Edits to a minibinder against a Brachymonas universal stress protein

The target was a universal stress protein from Brachymonas: MKILIAIDGSQVSHHEVQHALQLVRNGLQASFVLANVQEAPSTYERLTAQGNEEMLANVAFGAGTDALAESVRLIEQAGVSYITEVISSGNPAQSIIELVHLHGCNLIITGTRAQSRLRNVLGGSVSRELIDDAPVPVLVVKLPDPILSEP

The starting binder was: SEEKEKQFKKMFKLARLLKKEPFNPRHRKKVEKVKPIVEKTLKNPDYPPITHALARYVKGKIKDYEEFVKEEKKGGGSGKKKRRRRRRKKQ

Modelled complex:
């Protein structure tokens, strides 16, 4: 079984990896595709990098590698087979679906942040798009709801 | 914002300089000028993800620059790269 784990390097990514490893500890035979997708640069970032687009892509690739680093350590310590995929610029949900097809993945593990009213639209939006559009089952991992915060 | 965009530009310019000429001593003043921008960026979650990524990239390049400059000055400084080179050659 091949499982794609969508990792953004946040706290929820740690929970995604822990859940994936729990499945293996409980007897699932699996290998992992650890995927990070860096969003396309803004207009200002593109203008600043004009003529140096390769450098901006290299910066984004490094950010993706860094986002995967803790997850890689955890999976290596568990002795589970894996590969990494960093997309230096892309739409997160579409890029994940393309990677599922490329690698023949059977399951996606993704995270979401419960009830964020600010800029966690990416996390919630990506999981919704995957639920709607992914060609395989999607396991959604949530952070524990914090004690009721202000409205 | 204009300030966040200026900081992105300053960090990107230094990243280009250190990629092209990673160990040129003439970069010292620009390195010192950009270091607090990098630190401020990394502490502030309101910066865009790519700006955080650029700050981490520049931080690594500045670290490499400072280690090289120390090593060239004394030959006996921190010497992480120096110790690795000597051990590999002898082994």
């Amino acid at each position: 079984m091949k499982i794609l784990i969508a990792i953004d390097g946040s706290q929820v990514s740690h929970h995604e990896v822990q859940h994936a490893l729990q499945l293996v500890r409980n007897g699932l035979q699996a290998s992992f595709v650890l995927a990070n997708v860096q969003e396309a640069p803004s207009t200002y970032e593109r203008l600043t990098a004009q003529g140096n687009e390769e450098m901006l892509a290299n910066v984004a690739f490094g950010a993706g590698t860094d986002a995967l680093a803790e997850s890689v350590r955890l999976i290596e310590q568990a002795g589970v087979s894996y590969i990494t995929e960093v997309i230096s610029s892309g739409n997160p949900a579409q890029s994940i679906i393309e990677l599922v097809h490329l690698h023949g993945c059977n399951l996606i593990i993704t995270g979401t942040r419960a009830q964020s009213r600010l800029r966690n639209v990416l996390g919630g939006s990506v999981s919704r798009e995957l639920i709607d559009d992914a060609p395989v089952p999607v396991l959604v991992v949530k952070l524990p709801d914090p004690i009721l915060s202000e409205p | 914002s204009e300030e966040k965009e200026k900081q992105f530009k300053k960090m990107f310019k230094l990243a280009r300089l250190l990629k092209k000429e990673p160990f040129n001593p003439r970069h010292r003043k620009k390195v010192e000028k950009v270091k607090p921008i990098v630190e401020k960026t990394l502490k502030n979650p309101d910066y865009p993800p790519i700006t955080h990524a650029l700050a981490r990239y520049v931080k690594g390049k500045i670290k490499d620059y400072e280690e090289f400059v120390k090593e060239e000055k004394k030959g006996g400084g921190s010497g992480k790269k120096k110790r690795r080179r000597r051990r590999r050659k002898k082994q």

Every structure and every change in binding described here was computed, not measured.

Variant 1. Proline in place of Ile50 and tryptophan in place of Tyr57 went together into the binder's third helix. The isoleucine had rested against the target's Glu45, Leu56 and Ala60, and the tyrosine against its Val59. The result was predicted to be a far looser binder than the starting design, which remained the baseline. No reliable binding geometry emerged. Proline may have covered too little surface, or tryptophan may have been too bulky, but the two effects could not be separated.

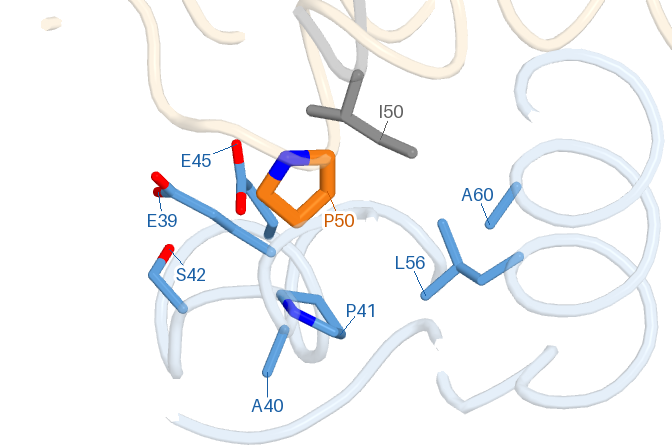
Proline (orange) in place of the binder's Ile50 (gray), with target residues in blue, including Glu45, Leu56 and Ala60. These views use one predicted model apiece and draw its polar contacts as dashes; the text follows the consensus of the predictions, so the two can differ.

Variant 2. The binder's first helix received histidine in place of Phe8 and isoleucine in place of Ala15. The phenyl ring had lain against the target's Glu45 and Thr48, and the alanine against its Met55. The model suggested that the pair severely hindered recognition of the target, and it could not place the binder with confidence. A smaller, more polar ring and a branched side chain where a methyl group had been were both plausible causes.

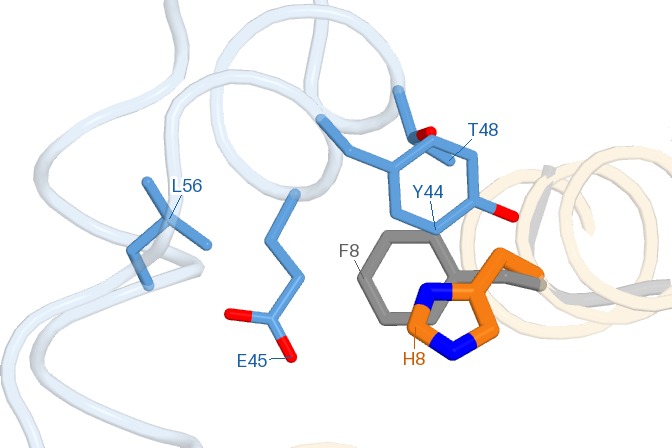
Histidine in place of the binder's Phe8, beside target Tyr44, Glu45, Thr48 and Leu56.

Variant 3. Glutamine in place of Phe8 and leucine in place of Ala15 altered the same binder positions, which had met target Glu45 and Thr48 in the first case and Met55 in the second. This variant lost a great deal of predicted affinity. There was no dependable complex to inspect. Flexible, polar glutamine may have been a poor substitute for a flat ring, although crowding by leucine could also have contributed.

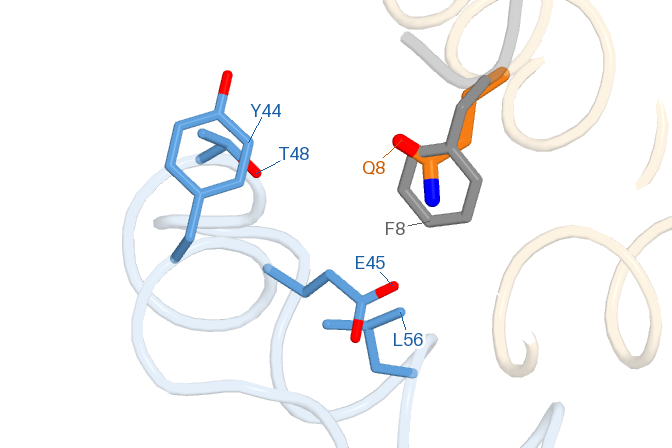
Glutamine in place of the binder's Phe8, with target Tyr44, Glu45, Thr48 and Leu56.

Variant 4. The binder's third helix took valine in place of Ala53, which had touched target Ala63, and leucine in place of Tyr57, which had touched target Val59. Applied together, the edits were predicted to be detrimental to binding. The binder's position became uncertain, so the contacts offered no explanation. Valine's modest helix propensity or the loss of the aromatic ring might have mattered.

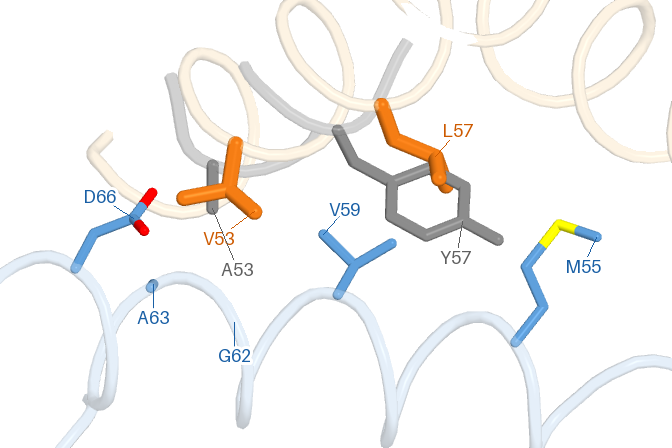
Valine in place of the binder's Ala53 and leucine in place of its Tyr57, near target Val59, Gly62 and Ala63.

Variant 5. Phenylalanine in place of the binder's Ile50 was evaluated alone, at the site bordered by target Glu45, Leu56 and Ala60. The resulting design was a far tighter binder in the prediction and became the baseline. The ring kept the contacts with the target's Glu45 and Leu56 and reached its Ala40, Pro41 and Val59, though no longer Ala60. As the binder shifted, its Lys19 met target Asn58, its Pro49 met target Glu39, and its Thr51 made a backbone hydrogen bond to target Glu45. Binder Phe12 gave up target Thr48, Asn52 and Leu56. The larger hydrophobic side chain probably bridged the target's loop and neighbouring helices more fully than isoleucine could.

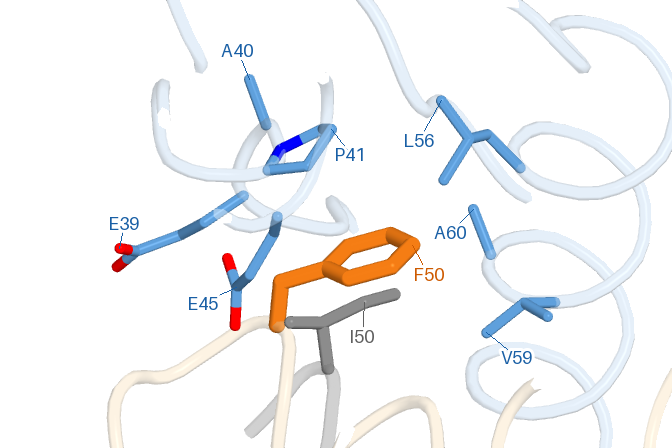
Phenylalanine in place of the binder's Ile50, among target Ala40, Pro41, Glu45, Leu56 and Val59.

Variant 6. With Phe50 carried forward, tyrosine in place of the binder's Phe8 added a hydroxyl to the ring that lay on target Glu45 and Thr48. Modelling suggested that this greatly hindered recognition. The tyrosine formed a hydrogen bond to target Glu45, but the earlier packing was gone and the binder sat in a different orientation. The hydroxyl's need for room and a polar partner may have pulled the ring from its seat.

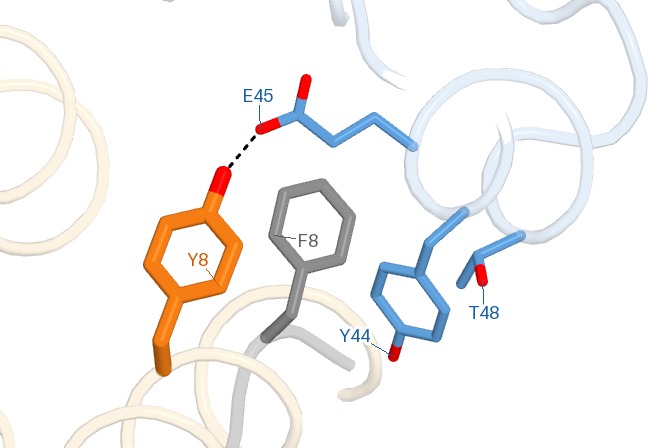
Tyrosine in place of the binder's Phe8, beside target Tyr44, Glu45 and Thr48.

Variant 7. Arginine in place of Pro48 changed a binder loop residue that had only grazed target Glu45. The arginine variant lost predicted affinity. Its new side chain formed a salt bridge with the target's Glu45, hydrogen bonded to the backbone of its Ala40, and lay along its Ser42, Tyr44 and Glu45. However, the binder moved, separating its Lys19 from target Asn58 and its Arg56 from target Ala63. That displacement, or the loss of proline's rigidity just ahead of the third helix, may have outweighed the new polar contacts.

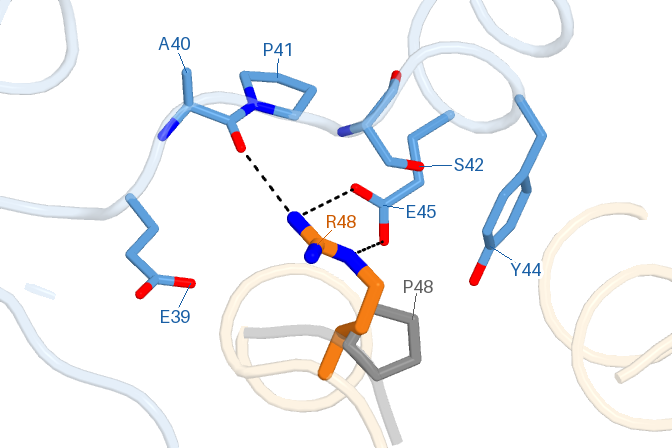
Arginine in place of the binder's Pro48, with target Ala40, Ser42, Tyr44 and Glu45.

Variant 8. Histidine in place of the binder's Phe50 was combined with valine in place of its Ala53. The phenylalanine had spanned target Ala40, Pro41, Glu45, Leu56 and Val59, while the alanine had just brushed target Gln38, Val59 and Ala63. These edits were predicted to be highly detrimental to binding. Histidine hydrogen bonded to target Glu45 and still touched Val59, but no longer reached the loop or Leu56. Valine settled against target Val59, Gly62 and Ala63. In the shifted complex, binder Phe12 recovered some packing, but the contacts that Lys19, Pro49 and Thr51 had gained in variant 5 disappeared. This reversal pointed toward histidine, without clearing valine.

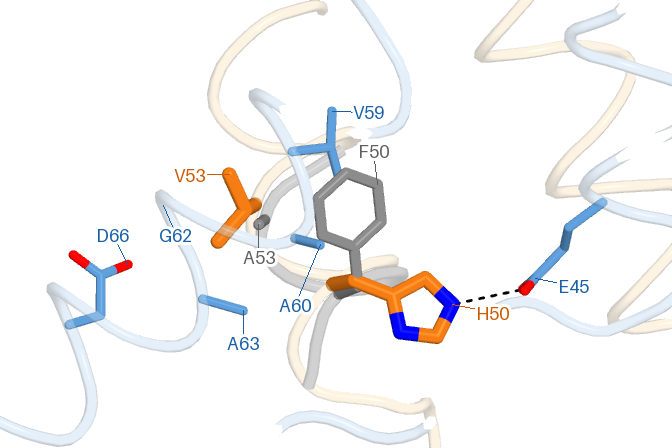
Histidine in place of the binder's Phe50 and valine in place of its Ala53, with the old binder superimposed on the new pose near target Glu45, Val59 and Ala63.

Variant 9. Methionine in place of the binder's Phe8 exchanged the ring lying on target Glu45 and Thr48 for a flexible nonpolar chain. The resulting binder was computed to be far looser than the baseline, and its placement was unreliable. Hydrophobicity alone seemed insufficient here, and the ring's flat, rigid shape probably mattered too.

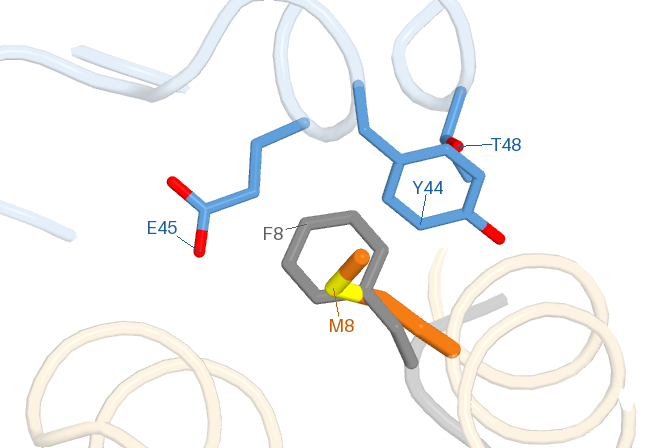
Methionine in place of the binder's Phe8, near target Tyr44, Glu45 and Thr48.

Variant 10. Glutamine in place of the binder's Phe8, the neighbour of target Glu45 and Thr48, was now tried on its own. The model suggested that it strongly hindered recognition, and no convincing bound arrangement was found. Glutamine was therefore enough to do the damage in this baseline, presumably because an amide could not reproduce the ring's nonpolar packing.

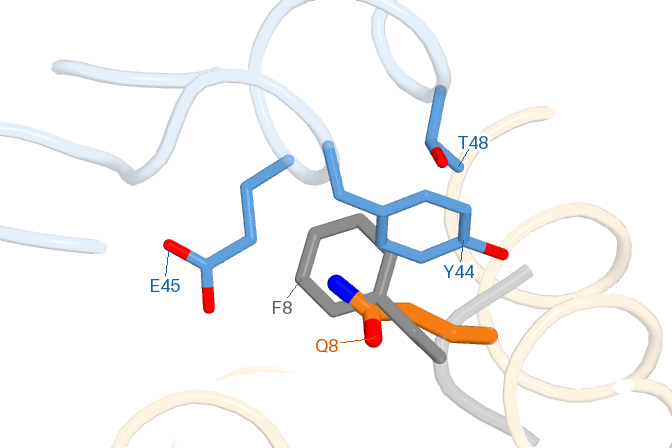
Glutamine in place of the binder's Phe8, beside target Tyr44, Glu45 and Thr48.

Variant 11. The binder received aspartate in place of Lys19 and methionine in place of Tyr57. Both original residues had touched the target's Met55 and Asn58, and the tyrosine had also covered its Val59 and Gly62. The variant suffered a large loss of predicted affinity. Aspartate retained only target Met55, and methionine only target Asn58 and Val59. The binder slid, making some contacts elsewhere but losing its Thr51 backbone hydrogen bond and its hold on target Glu39 and Pro41. Either smaller side chain may have covered this target helix less well.

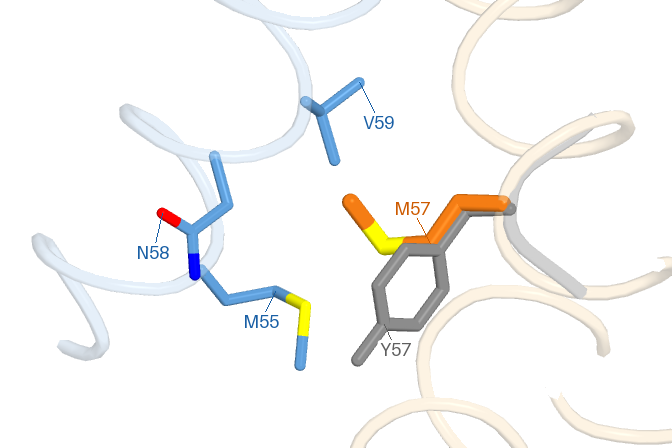
Methionine in place of the binder's Tyr57, with the old binder superimposed on the new pose beside target Met55, Asn58 and Val59.

Variant 12. Leucine in place of the binder's Phe12 came with valine in place of its Thr41. The phenylalanine had rested on target Ala49 and Met55, whereas the threonine, in the second helix, had no consistent contact with the target. The combination was predicted to be detrimental to binding. Leucine kept both contacts and added target Asn52, and valine made no lasting contact either. The binder shifted so that its Arg16 hydrogen bonded to target Asn52, while its Arg56 lost a salt bridge to target Asp66 and its Lys19 left target Asn58. These mixed changes did not clearly explain the result.

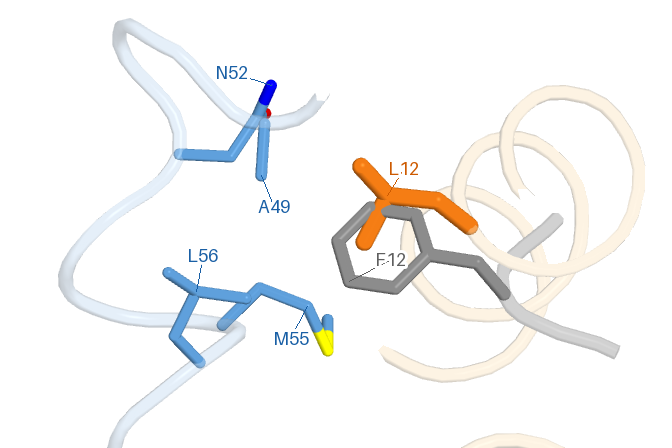
Leucine in place of the binder's Phe12, with target Ala49, Asn52, Met55 and Leu56.

Variant 13. Lysine in place of the binder's Glu5 reversed the charge of a first-helix residue lying against target Tyr44. The result was predicted to be about as tight a binder as the baseline, and the edit was not kept. Lysine leaned on the same tyrosine despite a shift of the binder, which suggested that this contact depended little on the sign of the charge.

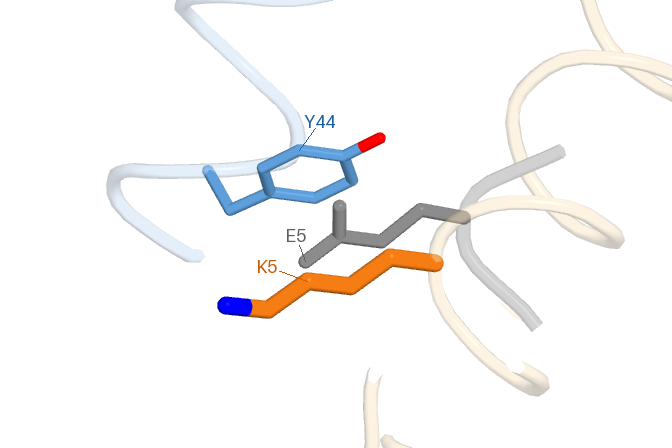
Lysine in place of the binder's Glu5, next to target Tyr44.

Variant 14. Valine in place of the binder's Glu5 was paired with threonine in place of its Ala53. The glutamate had lain against target Tyr44, and the alanine had made only glancing contact with target Gln38, Val59 and Ala63. The model suggested that the pair enhanced recognition, and both edits joined the baseline. Valine stayed on target Tyr44, while threonine packed against target Gln38 and Val59 and hydrogen bonded to the glutamine. With the accompanying shift, binder Phe12 regained target Asn52 and Leu56, although binder Arg56 lost target Ala63 and Asp66, and binder Tyr57 lost target Asn58. Threonine plausibly suited the site by offering a hydroxyl to a polar neighbour and a methyl to a nonpolar one, but neither edit was tested alone.

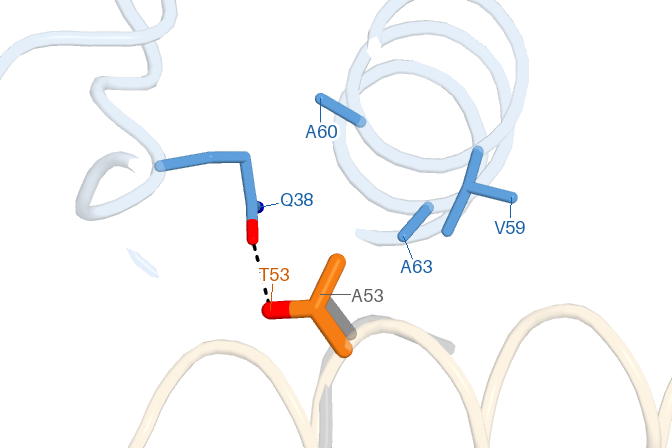
Threonine in place of the binder's Ala53, among target Gln38, Val59, Ala60 and Ala63.

Variant 15. Lysine in place of the binder's Leu54 changed a third-helix residue that had sat against target Val59. The lysine variant lost much of its predicted affinity and was set aside. The bound geometry was too uncertain to read, but placing a charge against a nonpolar patch was a likely cost.

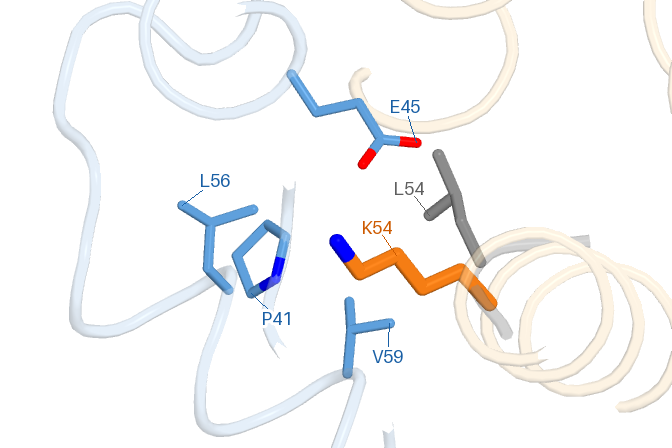
Lysine in place of the binder's Leu54, with the variant superimposed on the earlier pose near target Pro41, Glu45, Leu56 and Val59.

The best design was variant 14, carrying valine in place of Glu5, phenylalanine in place of Ile50 and threonine in place of Ala53. Its interface was modelled with confidence, and it was predicted to bind far better than the starting design.

Its sequence was: SEEKVKQFKKMFKLARLLKKEPFNPRHRKKVEKVKPIVEKTLKNPDYPPFTHTLARYVKGKIKDYEEFVKEEKKGGGSGKKKRRRRRRKKQ

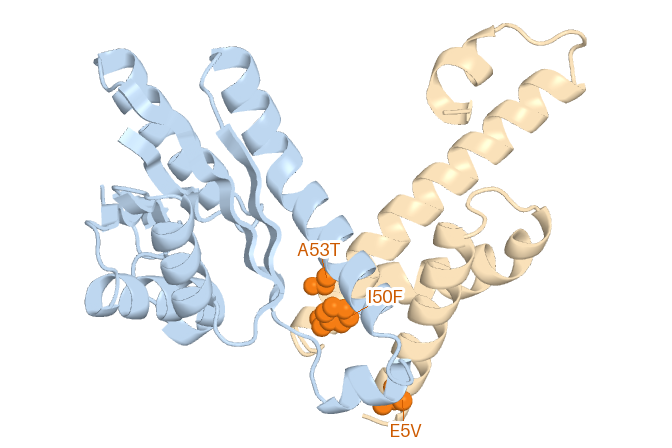
The whole final complex, with the target in pale blue, the binder in pale orange and the side chains that differ from the start as orange spheres.

For this target, the predictions favored a largely nonpolar face formed by the binder's first and third helices. The clearest preferences were for phenylalanine at binder position 50, reaching from target Ala40 and Pro41 to Leu56 and Val59, and at position 8, against target Glu45 and Thr48. Leucine at binder position 54 was strongly preferred to lysine against target Val59. Paired edits gave less direct support for threonine at position 53, within hydrogen-bonding reach of target Gln38, and for retaining binder Phe12, Lys19 and Tyr57 around target Met55. Binder position 5 was more permissive, since glutamate, lysine and valine all packed against target Tyr44. The predictions argued against replacing Phe8, even with tyrosine or methionine, against shrinking the other aromatic side chains at the interface, and against adding hydrogen bonds or salt bridges at the expense of existing packing.